User: The target is a C1q domain-containing protein from Eupercaria, possibly a single domain of it. Its site spans loops and strands, mixing aromatic and charged side chains. The binder is a nanobody, and numbering is sequential along each chain.

Target sequence: CLTDQASCGCCLMQQQMHRMKKFFNTSLSQLEEELTKTRNVLNNVRSRSAFSVALTSENSFKCFGPFRDDKLITYTHVFINLGNGYDARTGIFTAPRSGVYSLALTVYSDAGSPGNTLAACAGLQVNSRVVAGPSEKNMQDQEDSATIVLAYHLKAGDQVTVNLPIGCFLCDDNSHYNTFSGFLLY

Starting nanobody: QWQLVESGGGLVQAGGSLRLSCTASGFTFSTAMLGWYRQTAGNEREWVAFINNDGNDAYADSVKGRFTISRDNAKNTVYLQMNSLKPEDTAVYYCATITREDGRFRMYWGQGTPVTVSS

Structure prediction before any mutation:
């Protein structure tokens, strides 16, 4: 340290070193905060998730089901699979990020069958728990198709599937009457 | 011009067996979903069994283990083998199909074949 004005200069130098330390620490904290914010924005952009699938790609009429047990429906024709959350071999959509998803399920049935028998029925499931299904009892009109659309909160890793109950079946060809889709809103 | 003709019904003792046949014409059999329904007097038709074009089959709980559905695409025929028959199996059995015609799914029914199971 210096002794006269230089003694005061040594003290001032120590004060400046302290201020520089504080400035660097504050600046580092601010940069870390900005990095975290930028990382979060980048992850949101990269985490776009959307899938849209149909029952079959084949041009010949075929039916999925019936089966002797409940089965997950495997939609093998992929229109969109951004984020690769849908696995066409298993029929499972795995949410890559937490958020609110729009989910849609369309089934096609000939409800004009005598005896109030529905030819097609399906249940939308999240983690194997039924959350919605077009096979609701009031879906028995003359008809053609039933669609469910809902917004649903999913955590990262949640599995969304479509269950085919015992005795139900879905028939289609490359007209893609039976579809399953979803996308991340937020 | 489509047609479903059932045969093989009749009277049988409890515990016995019958084989129902349904011969189809007027639509593409190999791609069709085929099934059997039955109807007792005063009741709605109830599902018995279905078989799809890949050979996957399913059965109502009341007949599971006793009835077997099969198809022979070469003969345009679907079969229902009914074993261990009970009096409550007494009904008119209908052959049914779902196929695609004119760009639409259509369900067709046969005339029915009566089955009576006596105790």
């Amino acid at each position: 340290c210096l002794t006269d004005q230089a003694s005061c200069g040594c003290c001032l130098m120590q004060q400046q070193m302290h201020r520089m330390k504080k400035f660097f620490n504050t600046s580092l904290s601010q940069l870390e905060e900005e990095l975290t914010k930028t990382r979060n924005v980048l992850n949101n952009v990269r985490s776009r998730s959307a899938f849209s699938v149909a029952l079959t790609s084949e041009n010949s009429f075929k039916c999925f089901g019936p089966f002797r047990d409940d089965k997950l429906i495997t939609y093998t024709h992929v229109f969109i699979n951004l984020g690769n959350g849908y696995d066409a071999r298993t029929g499972i959509f795995t949410a890559p990020r937490s958020g609110v998803y729009s989910l849609a399920l369309t089934v096609y049935s000939d409800a004009g069958s005598p005896g109030n028998t529905l030819a097609a029925c399906a249940g939308l499931q999240v983690n194997s728990r039924v959350v919605a299904g077009p096979s609701e009892k009031n879906m028995q009109d003359q008809e053609d198709s039933a669609t469910i659309v809902l917004a649903y909160h999913l955590k990262a890793g949640d599995q969304v599937t479509v269950n085919l109950p015992i005795g139900c079946f879905l028939c289609d060809d490359n007209s893609h009457y039976n579809t399953f889709s979803g996308f991340l809103l937020y | 011009q489509w047609q479903l003709v059932e045969s093989g019904g009749g009277l049988v003792q409890a515990g016995g067996s019958l084989r129902l046949s349904c011969t189809a014409s007027g639509f593409t059999f190999s791609t069709a979903m085929l099934g059997w329904y039955r109807q007792t007097a005063g009741n709605e038709r109830e599902w018995v069994a279905f078989i799809n074009n890949d050979g996957n089959d399913a059965y109502a709980d009341s007949v599971k283990g006793r009835f077997t559905i099969s198809r022979d695409n070469a003969k345009n025929t679907v079969y229902l083998q009914m074993n261990s028959l009970k009096p409550e199996d007494t009904a008119v059995y209908y052959c049914a199909t779902i196929t695609r015609e004119d760009g639409r799914f259509r369900m067709y029914w046969g005339q029915g074949t009566p089955v009576t199971v006596s105790s």

How should I read the comparisons?

Model: Every gain, loss or tie is a computational estimate, as is every structure; none is measured. Each variant is compared with its parent, the best design so far, and all substitutions are in the binder.

User: What does p.Ile98Trp/p.Phe105Ile do in CDR3?

Model: Ile98 rests on target Phe61 and Phe169, and Phe105 on target Phe61, Tyr108, Cys171, Asp172 and Tyr177. The variant is predicted to bind far better and becomes the parent. Trp98 keeps Phe169 and hydrogen-bonds to the target's Asp110 backbone, while Ile105 retains Phe61, Tyr108 and Cys171. Binder Arg104 gains a salt bridge to target Glu143. Redistributing bulk may suit this aromatic patch, though neither substitution is isolated.

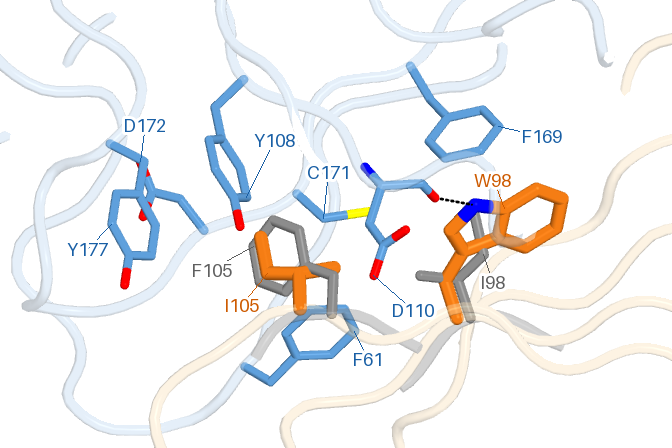
Substitutions p.Ile98Trp/p.Phe105Ile near target Phe61, Tyr108, Asp110 and Phe169, with old side chains gray, new ones orange and target residues blue. The close-ups each come from a single predicted structure, whose polar contacts are dashed; the text goes by what most predictions agree on, which may be fewer bonds.

User: And p.Asn56Asp/p.Met107Ser?

Model: Asn56 in CDR2 grazes target Pro66 and Phe67; Met107 in CDR3 lies against target Asp110, Ala111 and Gly112. This pair outperforms the parent in silico and is carried forward. Asp56 only brushes Pro66, while Ser107 sits against Asp110 and bonds to it through its own backbone. A small polar residue may fit that acidic loop better, even though binder Trp109 loses target Asn116.

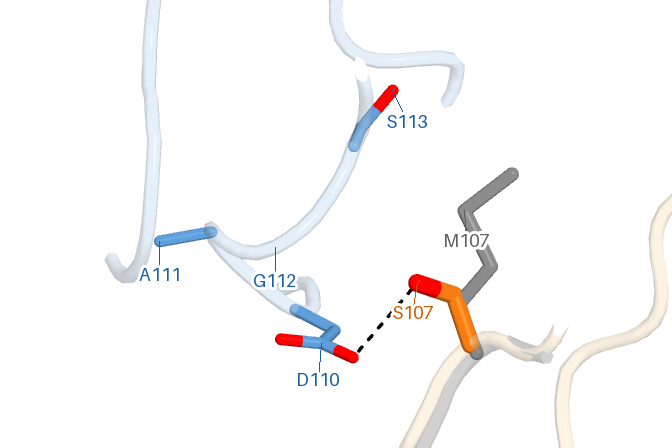
Substitution p.Met107Ser beside target Asp110, Ala111 and Gly112.

User: What about p.Asn52Tyr/p.Thr99Val?

Model: Asn52 in CDR2 hydrogen-bonds to the target's Gly65 backbone and touches Pro66; Thr99 in CDR3 skims target Phe61. Predicted binding is far worse, so the parent stays. No reliable binding arrangement emerges. Tyrosine may be too large to replace asparagine against the backbone, but that is conjecture.

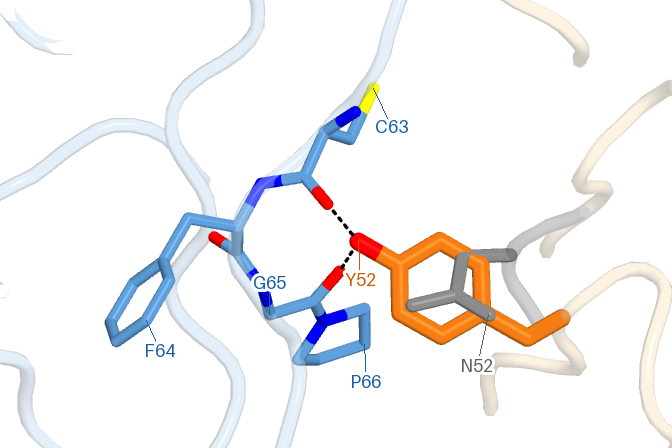
Substitution p.Asn52Tyr with target Gly65 and Pro66.

User: How does p.Met33Leu/p.Asn53Ser/p.Arg100Lys fare?

Model: Met33 in CDR1 contacts target Cys63, Pro66, Phe169 and Cys171, and Asn53 in CDR2 grazes target Phe61 and Lys62. Arg100 in CDR3 touches Phe61, forms a salt bridge with target Asp173 and hydrogen-bonds to target Ser175. Predicted to bind better, this variant becomes the parent. Leu33 keeps all but Pro66, Ser53 brushes Lys62, and Lys100 preserves arginine's interactions while also nestling against Asp173. Binder Asp56 now reaches target Phe67. Similar chemistry in more compact side chains may improve the fit.

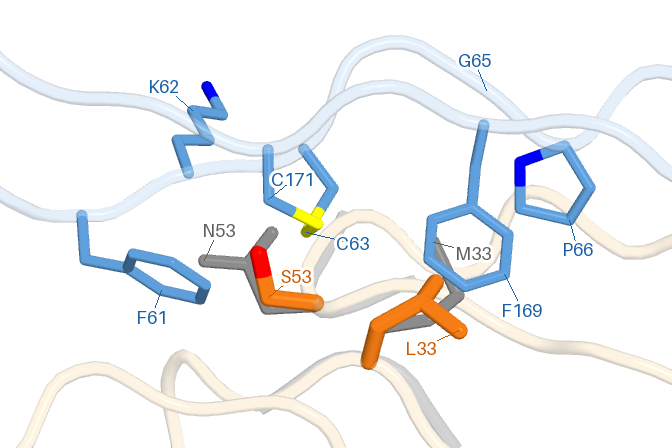
Substitutions p.Met33Leu/p.Asn53Ser near target Lys62, Cys63, Phe169 and Cys171.

User: What happens with p.Trp98Ile/p.Lys100Asn?

Model: In this parent, Trp98 leans on target Phe169, and Lys100 engages target Phe61, Asp173 and Ser175. The variant underperforms in silico. Ile98 touches target Leu118, Phe169 and Cys171; Asn100 keeps Phe61 and hydrogen-bonds to Asp173, but the salt bridge and Ser175 bond disappear. Lost charge, lost aromatic bulk or both could be responsible.

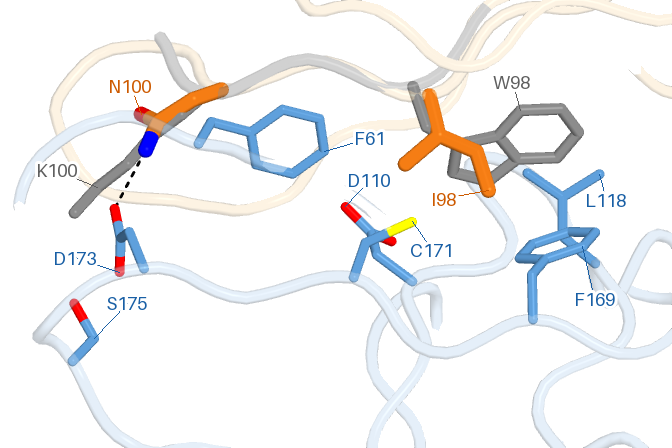
Substitutions p.Trp98Ile/p.Lys100Asn among target Phe169, Asp173 and Ser175.

User: And p.Asp56Met/p.Gly103Ala?

Model: Asp56 contacts target Phe67, and the backbone of Gly103 in CDR3 bonds to target Tyr177. Predicted binding is essentially unchanged, and the parent stays. Both interactions survive, suggesting that the Phe67 contact needs no negative charge and that position 103 has room for a methyl group.

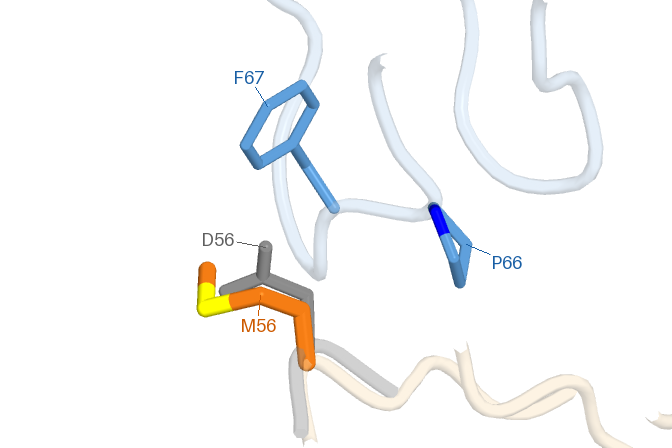
Substitution p.Asp56Met beside target Pro66 and Phe67.

User: What of p.Phe50Leu/p.Arg104Met?

Model: Phe50 in CDR2 covers target Pro66, Gly167 and Phe169, while Arg104 in CDR3 hardly reaches target Tyr177. The result is roughly a tie in silico, and neither substitution is kept. Leu50 holds the same partners, and Met104 only grazes target Tyr108 and Tyr177. Leucine apparently supplies enough hydrophobic surface without a ring.

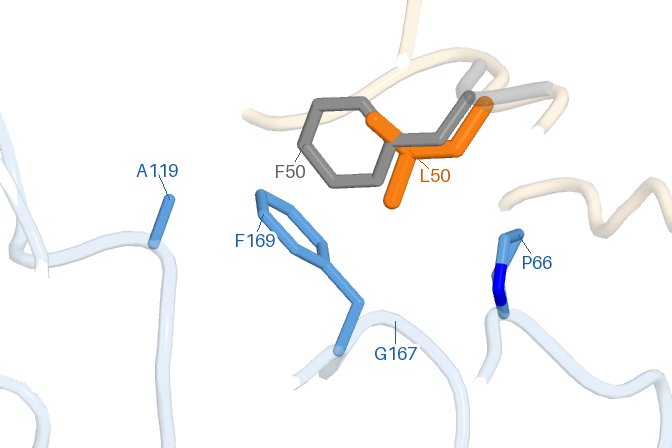
Substitution p.Phe50Leu with target Pro66, Gly167 and Phe169.

User: How about p.Ala32Trp/p.Ser107Thr?

Model: Ala32 in CDR1 skims target Phe61, and Ser107 bonds to target Asp110 through both backbone and side chain. This variant is predicted to bind far worse. Trp32 finds no stable partner, Thr107 merely brushes target Asp110 and Ala111, and binder Trp47 and Ala58 lose target Ile166 and Phe67, respectively. Added bulk may disturb how the loops sit, though the two effects cannot be separated.

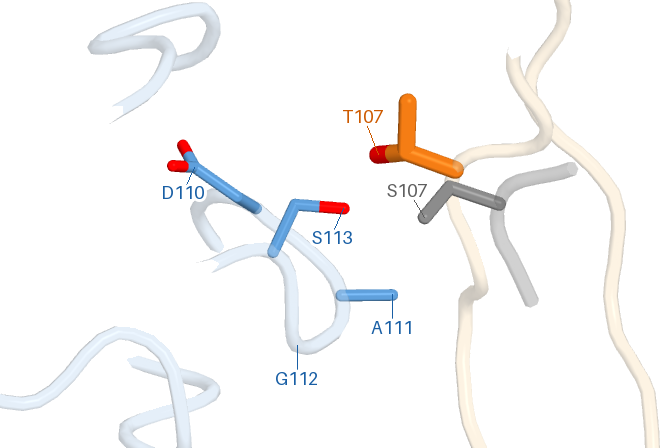
Substitution p.Ser107Thr near target Asp110 and Ala111.

User: What does p.Phe50Asn/p.Asn52Thr/p.Ser53Phe do?

Model: Phe50 lies on target Pro66, Gly167 and Phe169, Asn52 bonds to target Gly65, and Ser53 grazes target Lys62. The variant underperforms badly in silico, with no dependable placement on the target. Changing a hydrophobic contact and a backbone-binding residue together plausibly undermines CDR2.

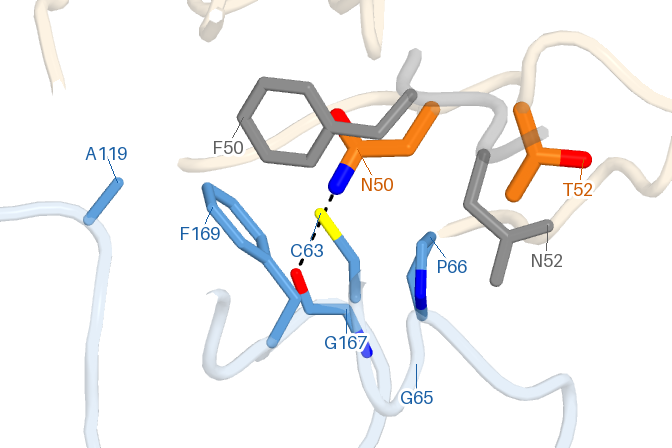
Substitutions p.Phe50Asn/p.Asn52Thr with target Gly65, Pro66 and Phe169.

User: And p.Ile51Leu/p.Asp56Lys/p.Gly103Pro?

Model: Ile51 in CDR2 brushes target Pro66, Asp56 meets target Phe67, and Gly103 bonds to target Tyr177. Binding is predicted to be far worse, and the complex is too uncertain for contacts to explain why. Proline restricts the backbone and lacks an amide hydrogen, so it might disrupt CDR3, but the other substitutions could also contribute.

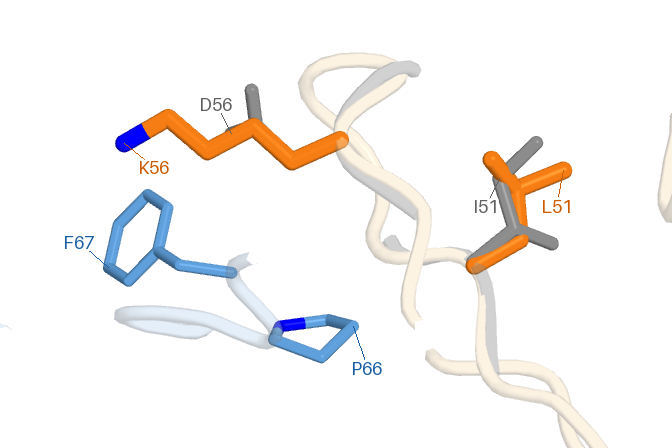
Substitutions p.Ile51Leu/p.Asp56Lys, overlaid on the parent's pose, near target Pro66 and Phe67.

User: What about p.Asp54Ala/p.Trp98Val?

Model: Asp54 in CDR2 forms a salt bridge with target Lys62, and Trp98 rests on target Phe169. The pair is predicted to bind worse. Ala54 has no lasting contact, while Val98 touches target Phe169 and Cys171. As with p.Trp98Ile/p.Lys100Asn, a charge pair and the large ring vanish together, so either might matter.

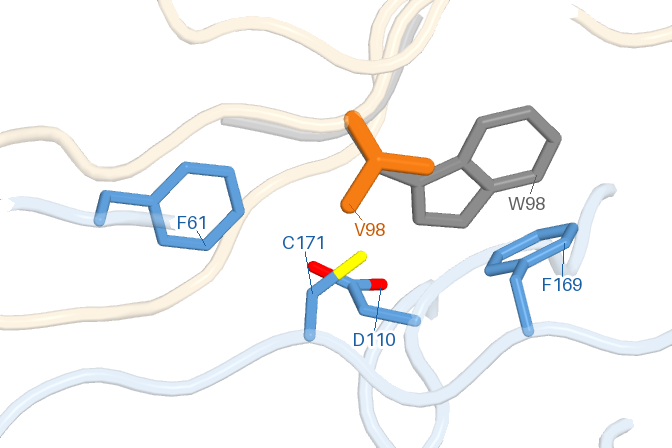
Substitution p.Trp98Val beside target Phe169 and Cys171.

User: How does p.Phe50Ile/p.Ile51Phe compare?

Model: Phe50 spans target Pro66, Gly167 and Phe169; Ile51 scarcely meets Pro66. In silico, the variant underperforms. Ile50 loses Gly167, Phe51 stays marginal, and binder Ala58 loses target Phe67. Since leucine appears tolerated at 50, isoleucine's branching near the backbone or the extra bulk at 51 may be the difficulty.

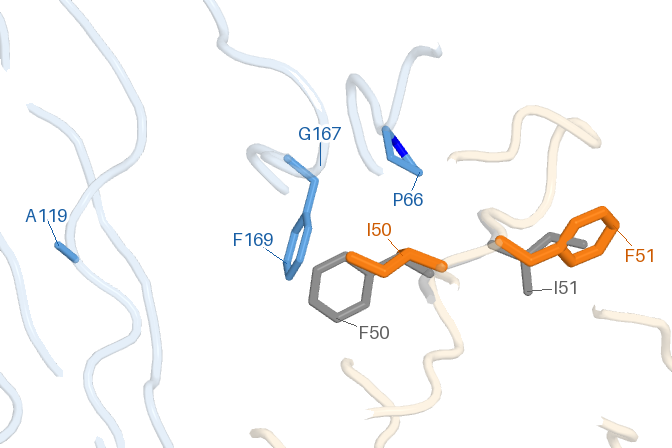
Substitutions p.Phe50Ile/p.Ile51Phe near target Pro66, Gly167 and Phe169.

User: And p.Phe50Asp/p.Arg104Lys/p.Arg106Asn?

Model: Phe50 occupies that same nonpolar patch, while CDR3's Arg104 and Arg106 graze target Tyr177 and Asp110, respectively. Predicted binding is much worse. The nanobody shifts: Asp50 pairs with target Lys62, Lys104 and Asn106 skim target Gln142, and binder Leu33 leaves target Phe169 and Cys171. The patch probably accommodates a charge poorly, and the new salt bridge does not appear to compensate.

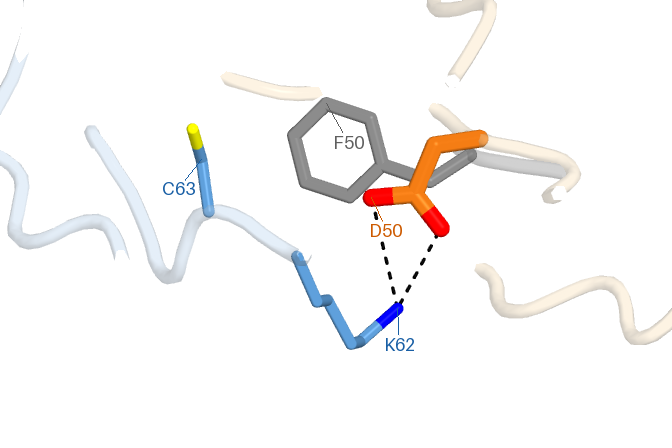
Substitution p.Phe50Asp near target Lys62 and Cys63, with the parent overlaid on the new pose.

User: What happens with p.Asp57Glu/p.Ala58Tyr in CDR2?

Model: Asp57 makes a salt bridge with target Arg68, and Ala58 sits against target Pro66 and Phe67. The variant underperforms by a wide margin in silico. Tyr58 keeps both partners, but Glu57 has no steady contact, and binder Asn52 loses its bond to target Gly65. The larger side chains may push CDR2 out of position.

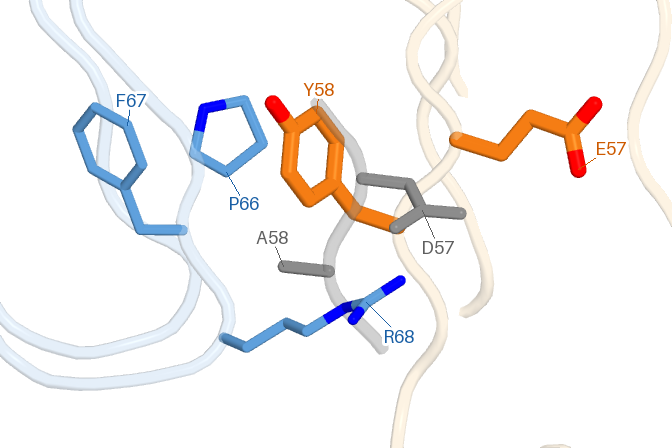
Substitutions p.Asp57Glu/p.Ala58Tyr beside target Pro66, Phe67 and Arg68.

User: What of p.Asp56Asn/p.Ile105Met/p.Ser107Thr?

Model: Asp56 touches target Phe67, Ile105 meets target Phe61, Tyr108 and Tyr177, and Ser107 bonds to target Asp110. The variant is predicted to bind about as well as the parent, which stays. Asn56 and Met105 keep those partners, with Met105 adding target Asp172, and Thr107 bonds to the Asp110 backbone. Threonine thus seems tolerable here, which points suspicion toward Trp32 in the earlier p.Ala32Trp/p.Ser107Thr.

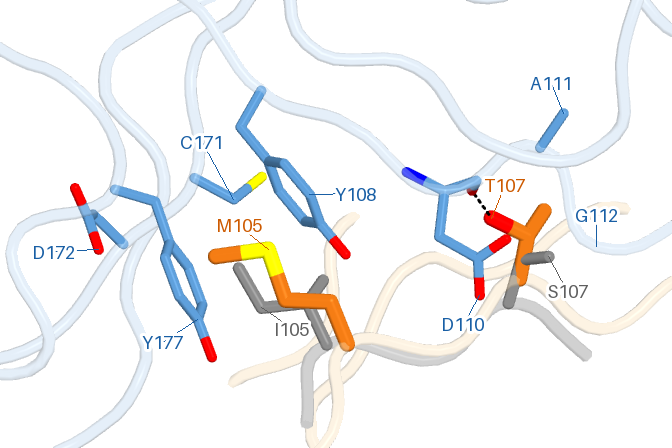
Substitutions p.Ile105Met/p.Ser107Thr among target Tyr108, Asp110, Asp172 and Tyr177.

User: How about p.Ala58Ile/p.Thr99Val/p.Ser107Ala?

Model: Ala58 contacts target Pro66 and Phe67, Thr99 skims target Phe61, and Ser107 holds target Asp110. This combination is predicted to bind far worse. Ile58 adds target Arg68, but Ala107 loses its hold and binder Asn52 again loses its bond to target Gly65. Crowding at 58 and the missing hydroxyl at 107 are both plausible causes.

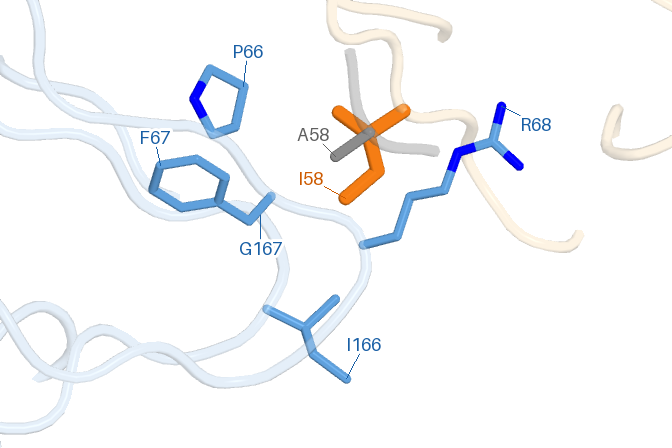
Substitution p.Ala58Ile with target Pro66, Phe67 and Arg68.

User: And p.Ala58Val/p.Lys100Gln/p.Ser107His?

Model: Ala58 adjoins target Pro66 and Phe67, Lys100 engages target Phe61, Asp173 and Ser175, and Ser107 bonds to target Asp110. The variant heavily underperforms in silico. Val58 keeps its neighbors, Gln100 trades the salt bridge for a hydrogen bond and loses Ser175, and His107 touches target Ala111 instead of Asp110. Weakened polar anchoring may combine with bulk at 58.

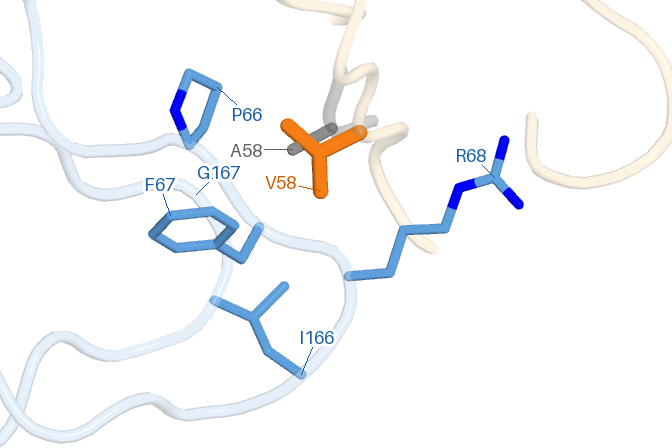
Substitution p.Ala58Val near target Pro66 and Phe67.

User: What does p.Phe50Arg/p.Arg106Lys do?

Model: Phe50 covers target Pro66, Gly167 and Phe169, whereas Arg106 only grazes target Asp110. Predicted binding is far worse, with no trustworthy arrangement to inspect. A charge on the nonpolar patch is the likelier cause, consistent with the other variants carrying polar residues at 50.

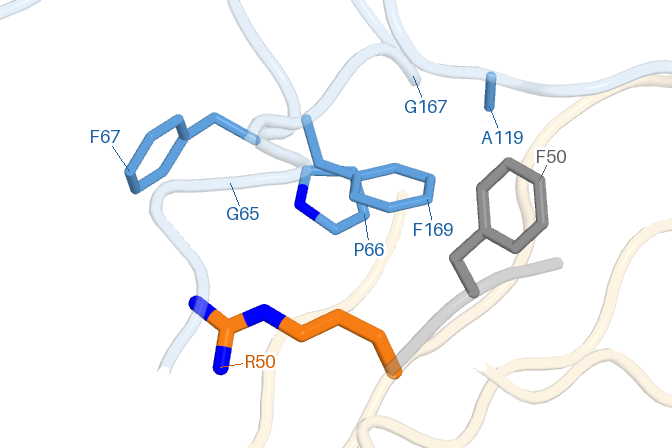
Substitution p.Phe50Arg with target Pro66, Gly167 and Phe169.

User: Which design comes out best overall?

Model: It carries p.Met33Leu/p.Asn53Ser/p.Asn56Asp/p.Ile98Trp/p.Arg100Lys/p.Phe105Ile/p.Met107Ser. It is predicted to bind far better than the start, with a confidently modelled interface.

Its sequence: QWQLVESGGGLVQAGGSLRLSCTASGFTFSTALLGWYRQTAGNEREWVAFINSDGDDAYADSVKGRFTISRDNAKNTVYLQMNSLKPEDTAVYYCATWTKEDGRIRSYWGQGTPVTVSS

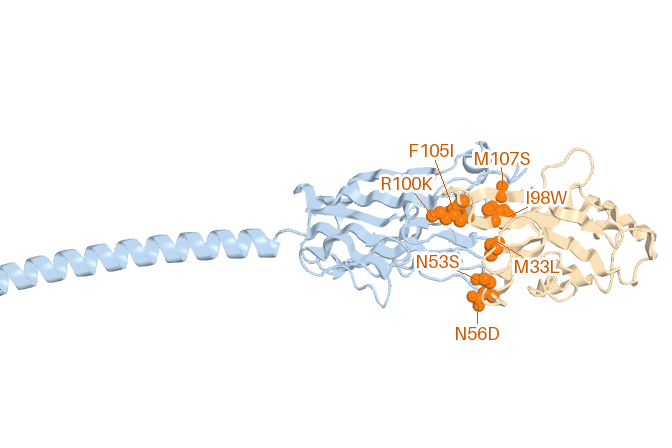
The whole complex, with the target pale blue, the binder pale orange and side chains that differ from the start as orange spheres.

User: What does this target want from a binder?

Model: The predictions favor a hydrophobic center, with binder Leu33, Phe50 and Trp98 around target Phe169, and Ile105 against target Phe61, Tyr108 and Tyr177. Leucine at 50 and methionine at 105 appear acceptable, and framework Trp47 and Trp109 extend the contact surface.

Around that center, they favor matched polar partners: binder Asp54, Asp57 and Lys100 opposite target Lys62, Arg68 and Asp173, respectively. Binder Asn52 bonds to the target's Gly65 backbone, a small hydroxyl-bearing residue at 107 meets target Asp110, and glycine or alanine at 103 offers its backbone to target Tyr177. Position 56 is more permissive, accepting aspartate, asparagine or methionine.

They disfavor polar or charged residues at 50, enlarging Ala58, bulky rings at 32 or 52, proline at 103, and removing the salt bridges. Because the substitutions come in groups, each of these single-position preferences remains an inference.